Engineer: The target is acyl carrier protein from Pseudomonas: MDNVEERLNKVIAEQLGIEEADVITTANFETDLSADDLDITEIVISAERVFGITLDGDQVENVKTVNDLLVLVREKSPK

The starting nanobody, numbered sequentially along its chain, is: QVQLQESGGGLVQAGGSLRLSCAASGSSASFSISGWYRQAPGKQREFVAISIDDRTYYAGSVKGRFTISRDNAKNTVYLQMNSLEPEDTAVYYCNVKMSDDKYWGQGTQVTVSA

Analyst: Every structure and every effect on binding here comes from computation, not experiment.

Engineer: What do D53E, Y57H and A59D do together in the binder's CDR2?

Analyst: The starting design has no reliable pose, so the original contacts are unknown. This variant ranks worse and also lacks a pose that could explain why.

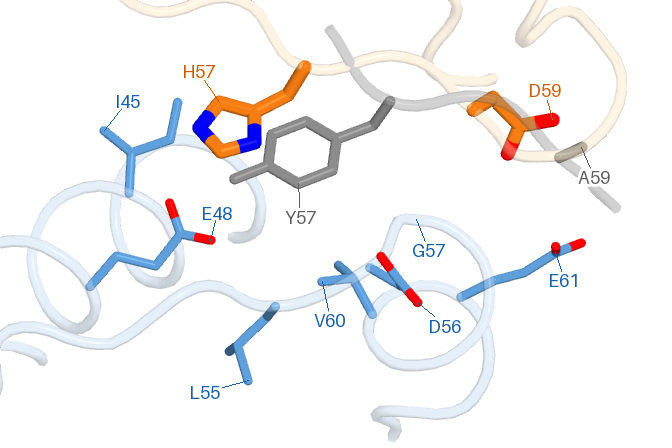
Y57H and A59D near target Glu48, Val60 and Glu61, with old side chains gray, new ones orange and target residues blue. These views use one predicted model apiece and draw its polar contacts as dashes; the text goes by what most predictions agree on, which may be fewer bonds.

Engineer: What about Y57G alone, removing that side chain?

Analyst: It scores below the start, and its placement remains uncertain.

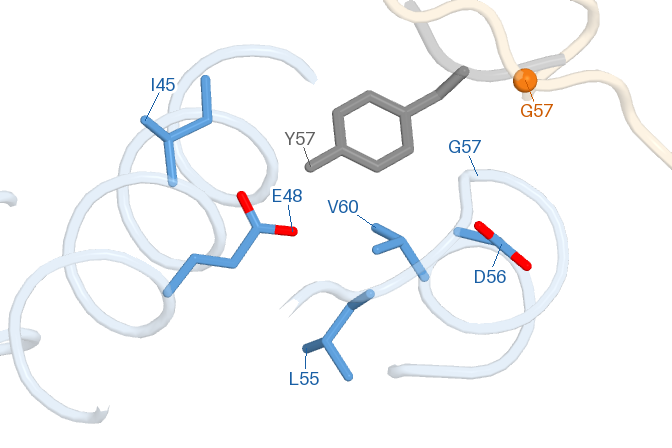
Y57G near target Glu48, Asp56 and Val60.

Engineer: And K102Y, trading a charge for a ring in CDR3?

Analyst: Predicted affinity decreases. Neither residue has dependable contacts to interpret.

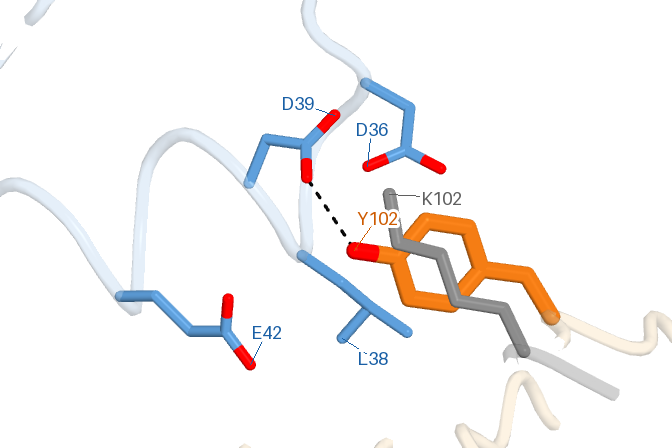
K102Y near target Asp36, Leu38, Asp39 and Glu42.

Engineer: Suppose I33L, I52V and Y57L come together.

Analyst: The variant ranks about level with the start, which stays the running best. Contacts do emerge: binder Leu33 meets target Leu38 and Glu42, Val52 meets target Ile45, and Leu57 lies against target Asp56, Gly57 and Val60.

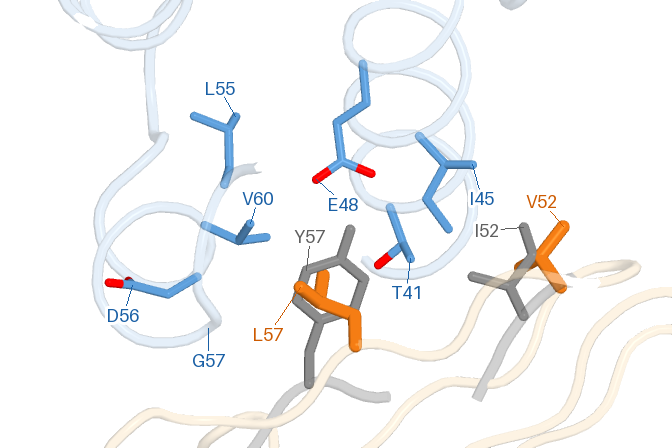
Y57L and I52V near target Ile45, Asp56, Gly57 and Val60.

Engineer: How does D53I fare?

Analyst: Replacing the acid with a hydrophobe leaves predicted affinity essentially unchanged and the pose unresolved.

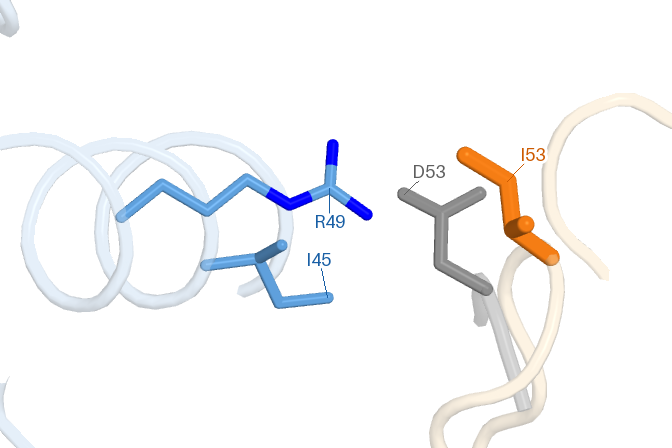
D53I near target Ile45 and Arg49.

Engineer: And Y58I, from a ring to a branched side chain?

Analyst: It ranks better and becomes the running best. The binder now has a defined pose, although its Ile58 only grazes target Gly57 and Asp58. The benefit may therefore be indirect, perhaps through how CDR2 sits.

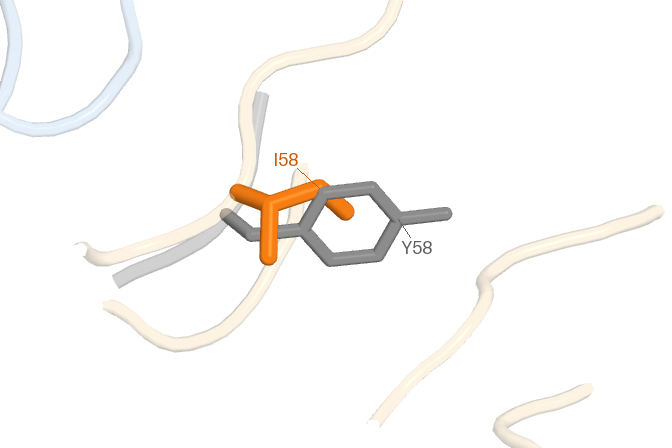
Y58I, with no target residue close enough to draw.

Engineer: On that background, what about I33F, Y57L and K102H?

Analyst: Beforehand, binder Ile33 touches target Leu38 and Glu42. Tyr57 rests against target Thr41, Glu48 and Val60, hydrogen-bonding to the glutamate. Lys102 touches target Leu38 and forms salt bridges with target Asp36 and Asp39.

The variant is expected to be a stronger binder, and all three edits carry forward. Binder Phe33 additionally reaches target Ile45, Leu57 lies against target Asp56, Gly57 and Val60, and His102 touches target Leu38 and hydrogen-bonds to target Glu42. Binder Tyr37 gains target Leu38 and Thr41, while Asp53 loses its salt bridge to target Arg49. Better coverage of the helix may help, but no single edit can take the credit.

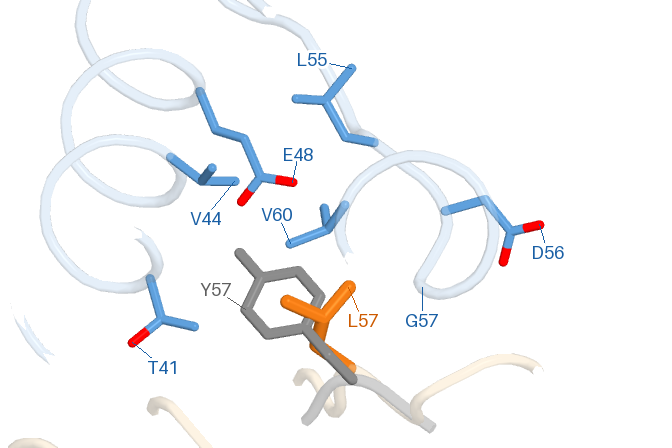
Y57L near target Glu48, Asp56, Gly57 and Val60.

Engineer: What happens with F33L and I50L?

Analyst: Binder Phe33 spans target Leu38, Glu42 and Ile45, and Ile50 sits on target Thr41. The pair ranks far worse. Binder Leu50 keeps its contact, but Leu33 merely brushes target Glu42, and Arg45 loses a salt bridge to target Asp36. Losing the ring's broad surface is a plausible cause, though the edits are not separated.

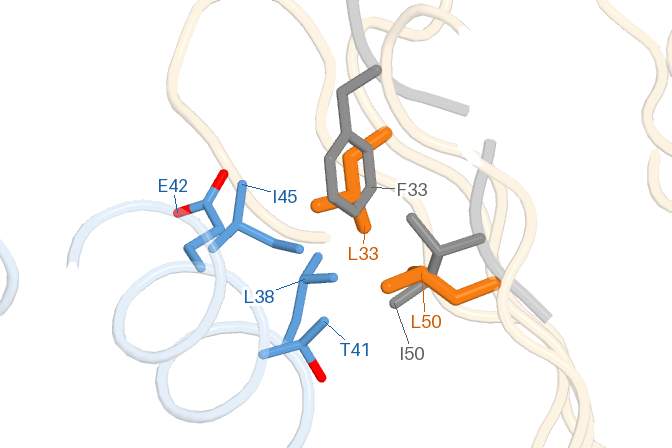
F33L and I50L near target Leu38, Thr41, Glu42 and Ile45.

Engineer: What does T56I do?

Analyst: Binder Thr56 has no consistent target contact. The variant scores about the same and is not kept. Isoleucine finds no steady partner either, which probably explains the indifference.

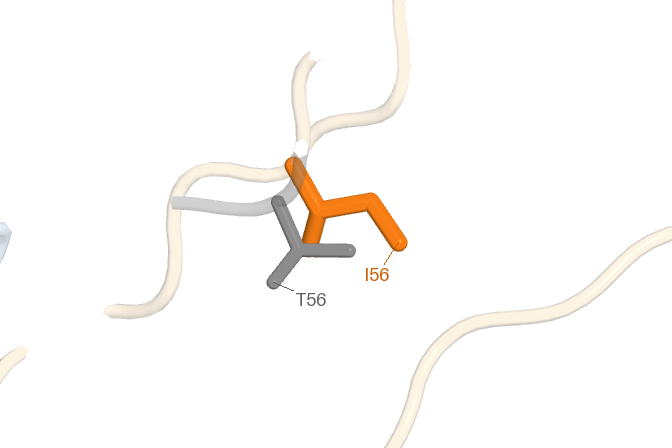
T56I, with no target residue near enough to show.

Engineer: And L57P next door?

Analyst: Binder Leu57 contacts target Asp56, Gly57 and Val60. Predicted affinity decreases sharply, and the pose becomes unreliable. Proline restricts the backbone and removes its amide hydrogen, so it may distort this stretch of CDR2.

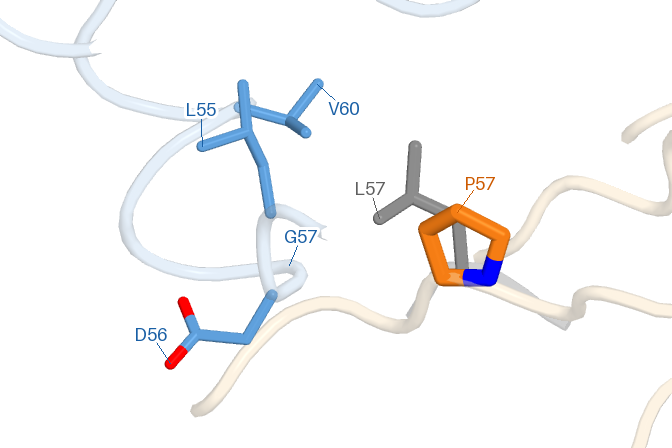
L57P near target Asp56, Gly57 and Val60.

Engineer: How about I50T?

Analyst: Binder Ile50 rests on target Thr41. With threonine, the variant scores far below the running best and no longer docks convincingly. Threonine keeps the branching but is smaller and polar, suggesting that this site needs a well-fitted hydrophobe.

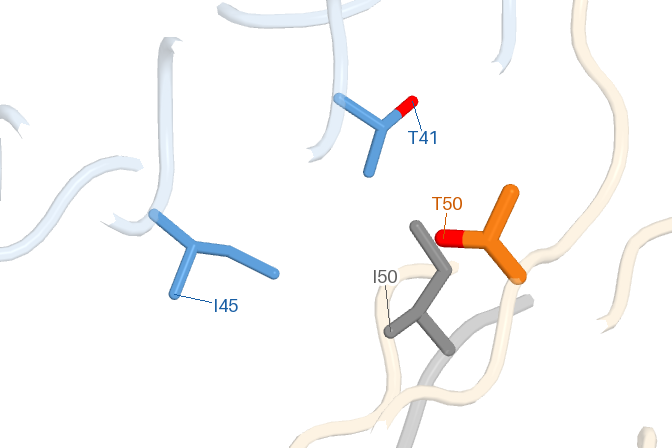
I50T near target Thr41 and Ile45.

Engineer: What follows from R55S?

Analyst: Binder Arg55 forms a salt bridge with target Glu48 and a hydrogen bond to the backbone of target Leu55. The variant ranks far better and becomes the running best.

Binder Ser55 nestles against target Ile45 and Arg49. Binder Ile50 gains target Ile45, Ile52 gains target Arg49, and Asp53 recovers its salt bridge to that arginine. Binder Arg45 loses its pairing with target Asp36, but binder Glu46 also moves away from the like-charged target Glu61. A short side chain seems to let CDR2 settle against the helix, outweighing the lost salt bridges.

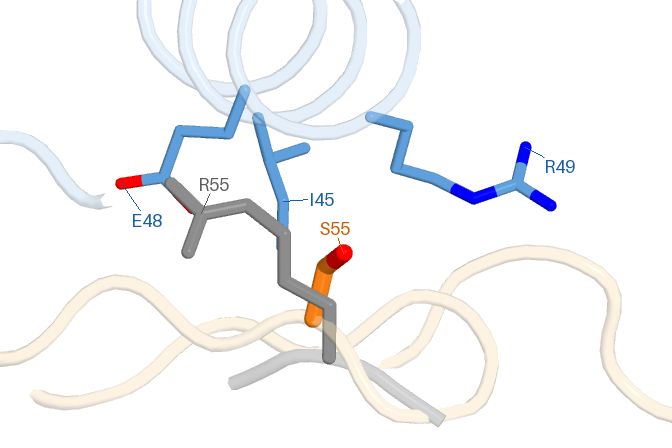
R55S near target Ile45, Glu48 and Arg49, with the old binder laid onto the new pose.

Engineer: What about combining F33I, S51G and I52F?

Analyst: Binder Phe33 covers target Leu38, Glu42 and Ile45, Ser51 grazes target Ile45, and Ile52 contacts target Ile45 and Arg49. This variant is expected to be a weaker binder. Its Ile33 retains only target Ile45, Gly51 has no stable contact, and Phe52 trades target Arg49 for Glu48. Binder Ile50 and Ser55 also lose packing. A looser fit on the helix is the likely cost, with individual contributions unclear.

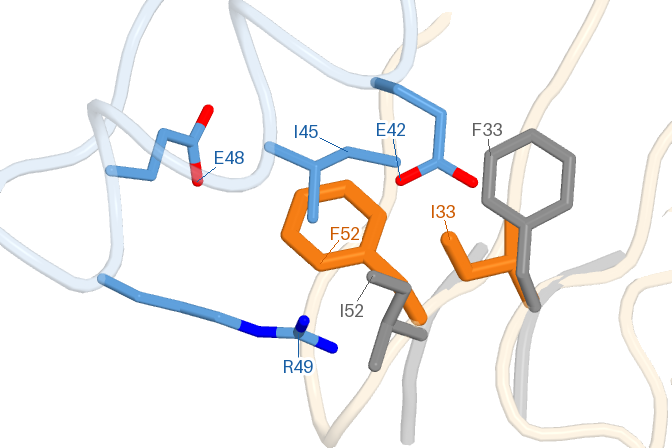
I52F and F33I near target Glu42, Ile45, Glu48 and Arg49, with the old binder laid onto the new pose.

Engineer: And L57F with I58F?

Analyst: Binder Leu57 now sits against target Thr41, Val44 and Val60, while Ile58 skims target Gly57. The pair scores far below the running best, with no trustworthy pose. The rings may not fit this arrangement, though either could be responsible.

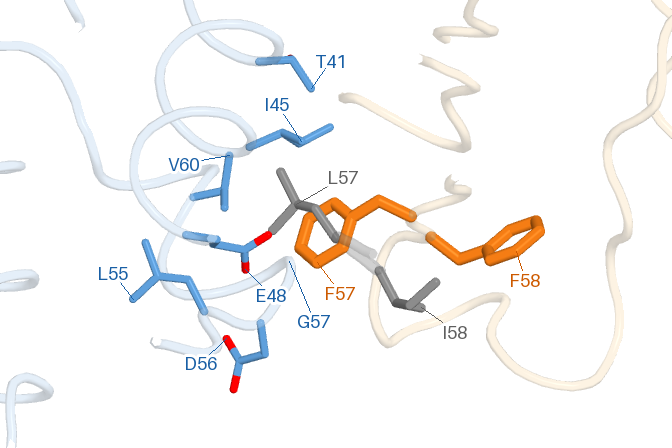
L57F and I58F near target Thr41, Gly57 and Val60.

Engineer: How does T56I fare with binder Ser55 in place?

Analyst: Binder Thr56 now lightly touches target Ile45 and Glu48. Predicted affinity holds about steady, so threonine stays. Isoleucine makes the same marginal contacts, consistent with a position at the interface's edge.

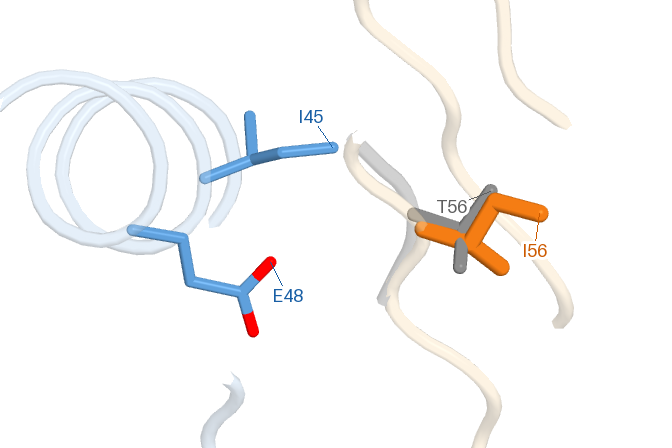
T56I near target Ile45 and Glu48.

Engineer: What does I50F give?

Analyst: Binder Ile50 lies against target Thr41 and Ile45. The variant ranks far worse. The ring keeps both partners, but binder Phe47 loses target Thr41 and Val60, and Ser55 loses target Ile45. Despite new backbone hydrogen bonds from binder Tyr37 to the target, the bulk appears to displace useful neighbours. Alongside the threonine result, this suggests that both size and hydrophobicity matter.

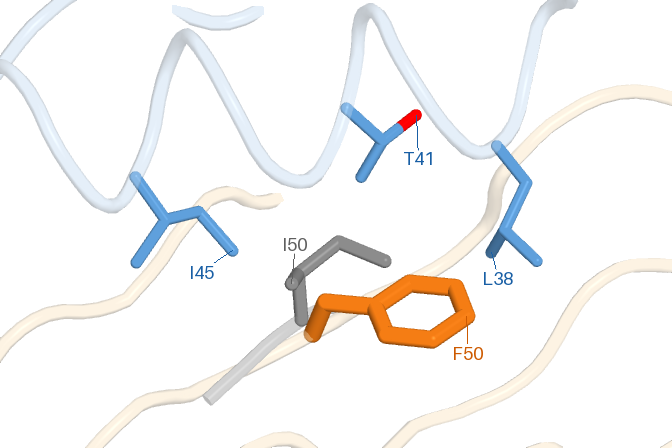
I50F near target Leu38, Thr41 and Ile45.

Engineer: And S55G?

Analyst: Binder Ser55 touches target Ile45 and Arg49. With glycine, predicted affinity decreases. The position loses steady contact, and the gains that binder Ile50, Ile52 and Asp53 make with serine disappear, although Arg45 pairs with target Asp36 again. Removing arginine is apparently not enough, and serine's own side chain may steady the loop.

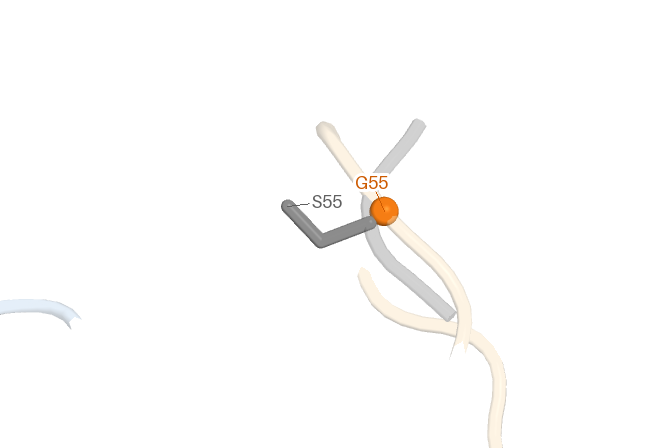
S55G, with the old binder laid onto the new pose and no target residue close enough to draw.

Engineer: What about S51K and I52L?

Analyst: Binder Ser51 just brushes target Ile45, while Ile52 meets target Ile45 and Arg49. The pair scores above the running best and is kept. Binder Leu52 adds target Ser46 to those contacts, Lys51 remains peripheral, and Ser55 lets go of target Arg49. Leucine's different branching may suit the helix, but its effect is not isolated from the lysine's.

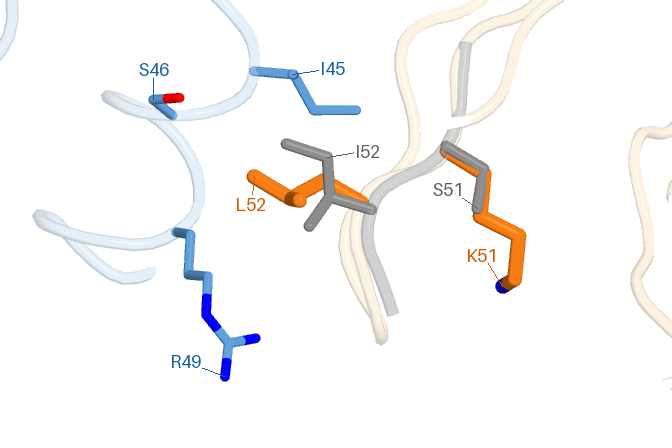
I52L and S51K near target Ile45, Ser46 and Arg49.

Engineer: Which design is best overall?

Analyst: That one, carrying I33F, S51K, I52L, R55S, Y57L, Y58I and K102H. It ranks far better than the start and has a confidently predicted interface: QVQLQESGGGLVQAGGSLRLSCAASGSSASFSFSGWYRQAPGKQREFVAIKLDDSTLIAGSVKGRFTISRDNAKNTVYLQMNSLEPEDTAVYYCNVKMSDDHYWGQGTQVTVSA

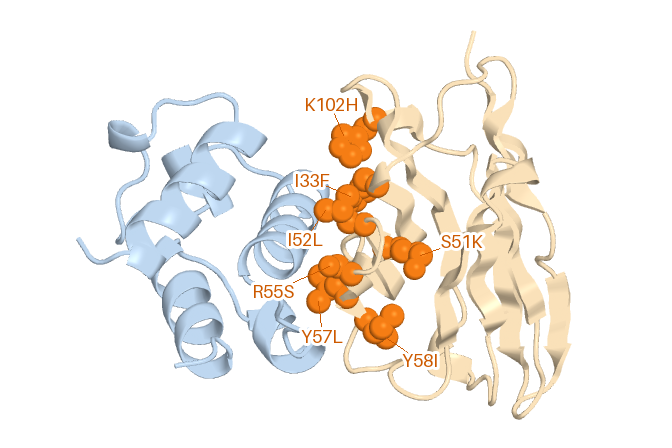
The final complex, with the target pale blue, the binder pale orange and side chains that differ from the start as orange spheres.

Engineer: So what does this target want from a binder?

Analyst: The predictions favor fitted hydrophobic coverage of target Leu38, Thr41, Val44, Ile45 and Val60. The binder supplies it through aromatic Phe33 and aliphatic Ile50, Leu52 and Leu57, supported by framework Tyr37, Phe47 and Trp104. Around that patch, binder Lys97 and His102 make polar contacts with target Glu42, Asp53 pairs with target Arg49, and Arg45 with target Asp37.

Single edits support isoleucine at binder positions 50 and 58 and a small serine at 55, whereas the choices of Phe33, Leu52 and His102 rest on combined edits. The predictions disfavor polar threonine or bulky phenylalanine at 50, arginine or glycine at 55, proline or glycine at 57, and paired phenylalanines at 57 and 58.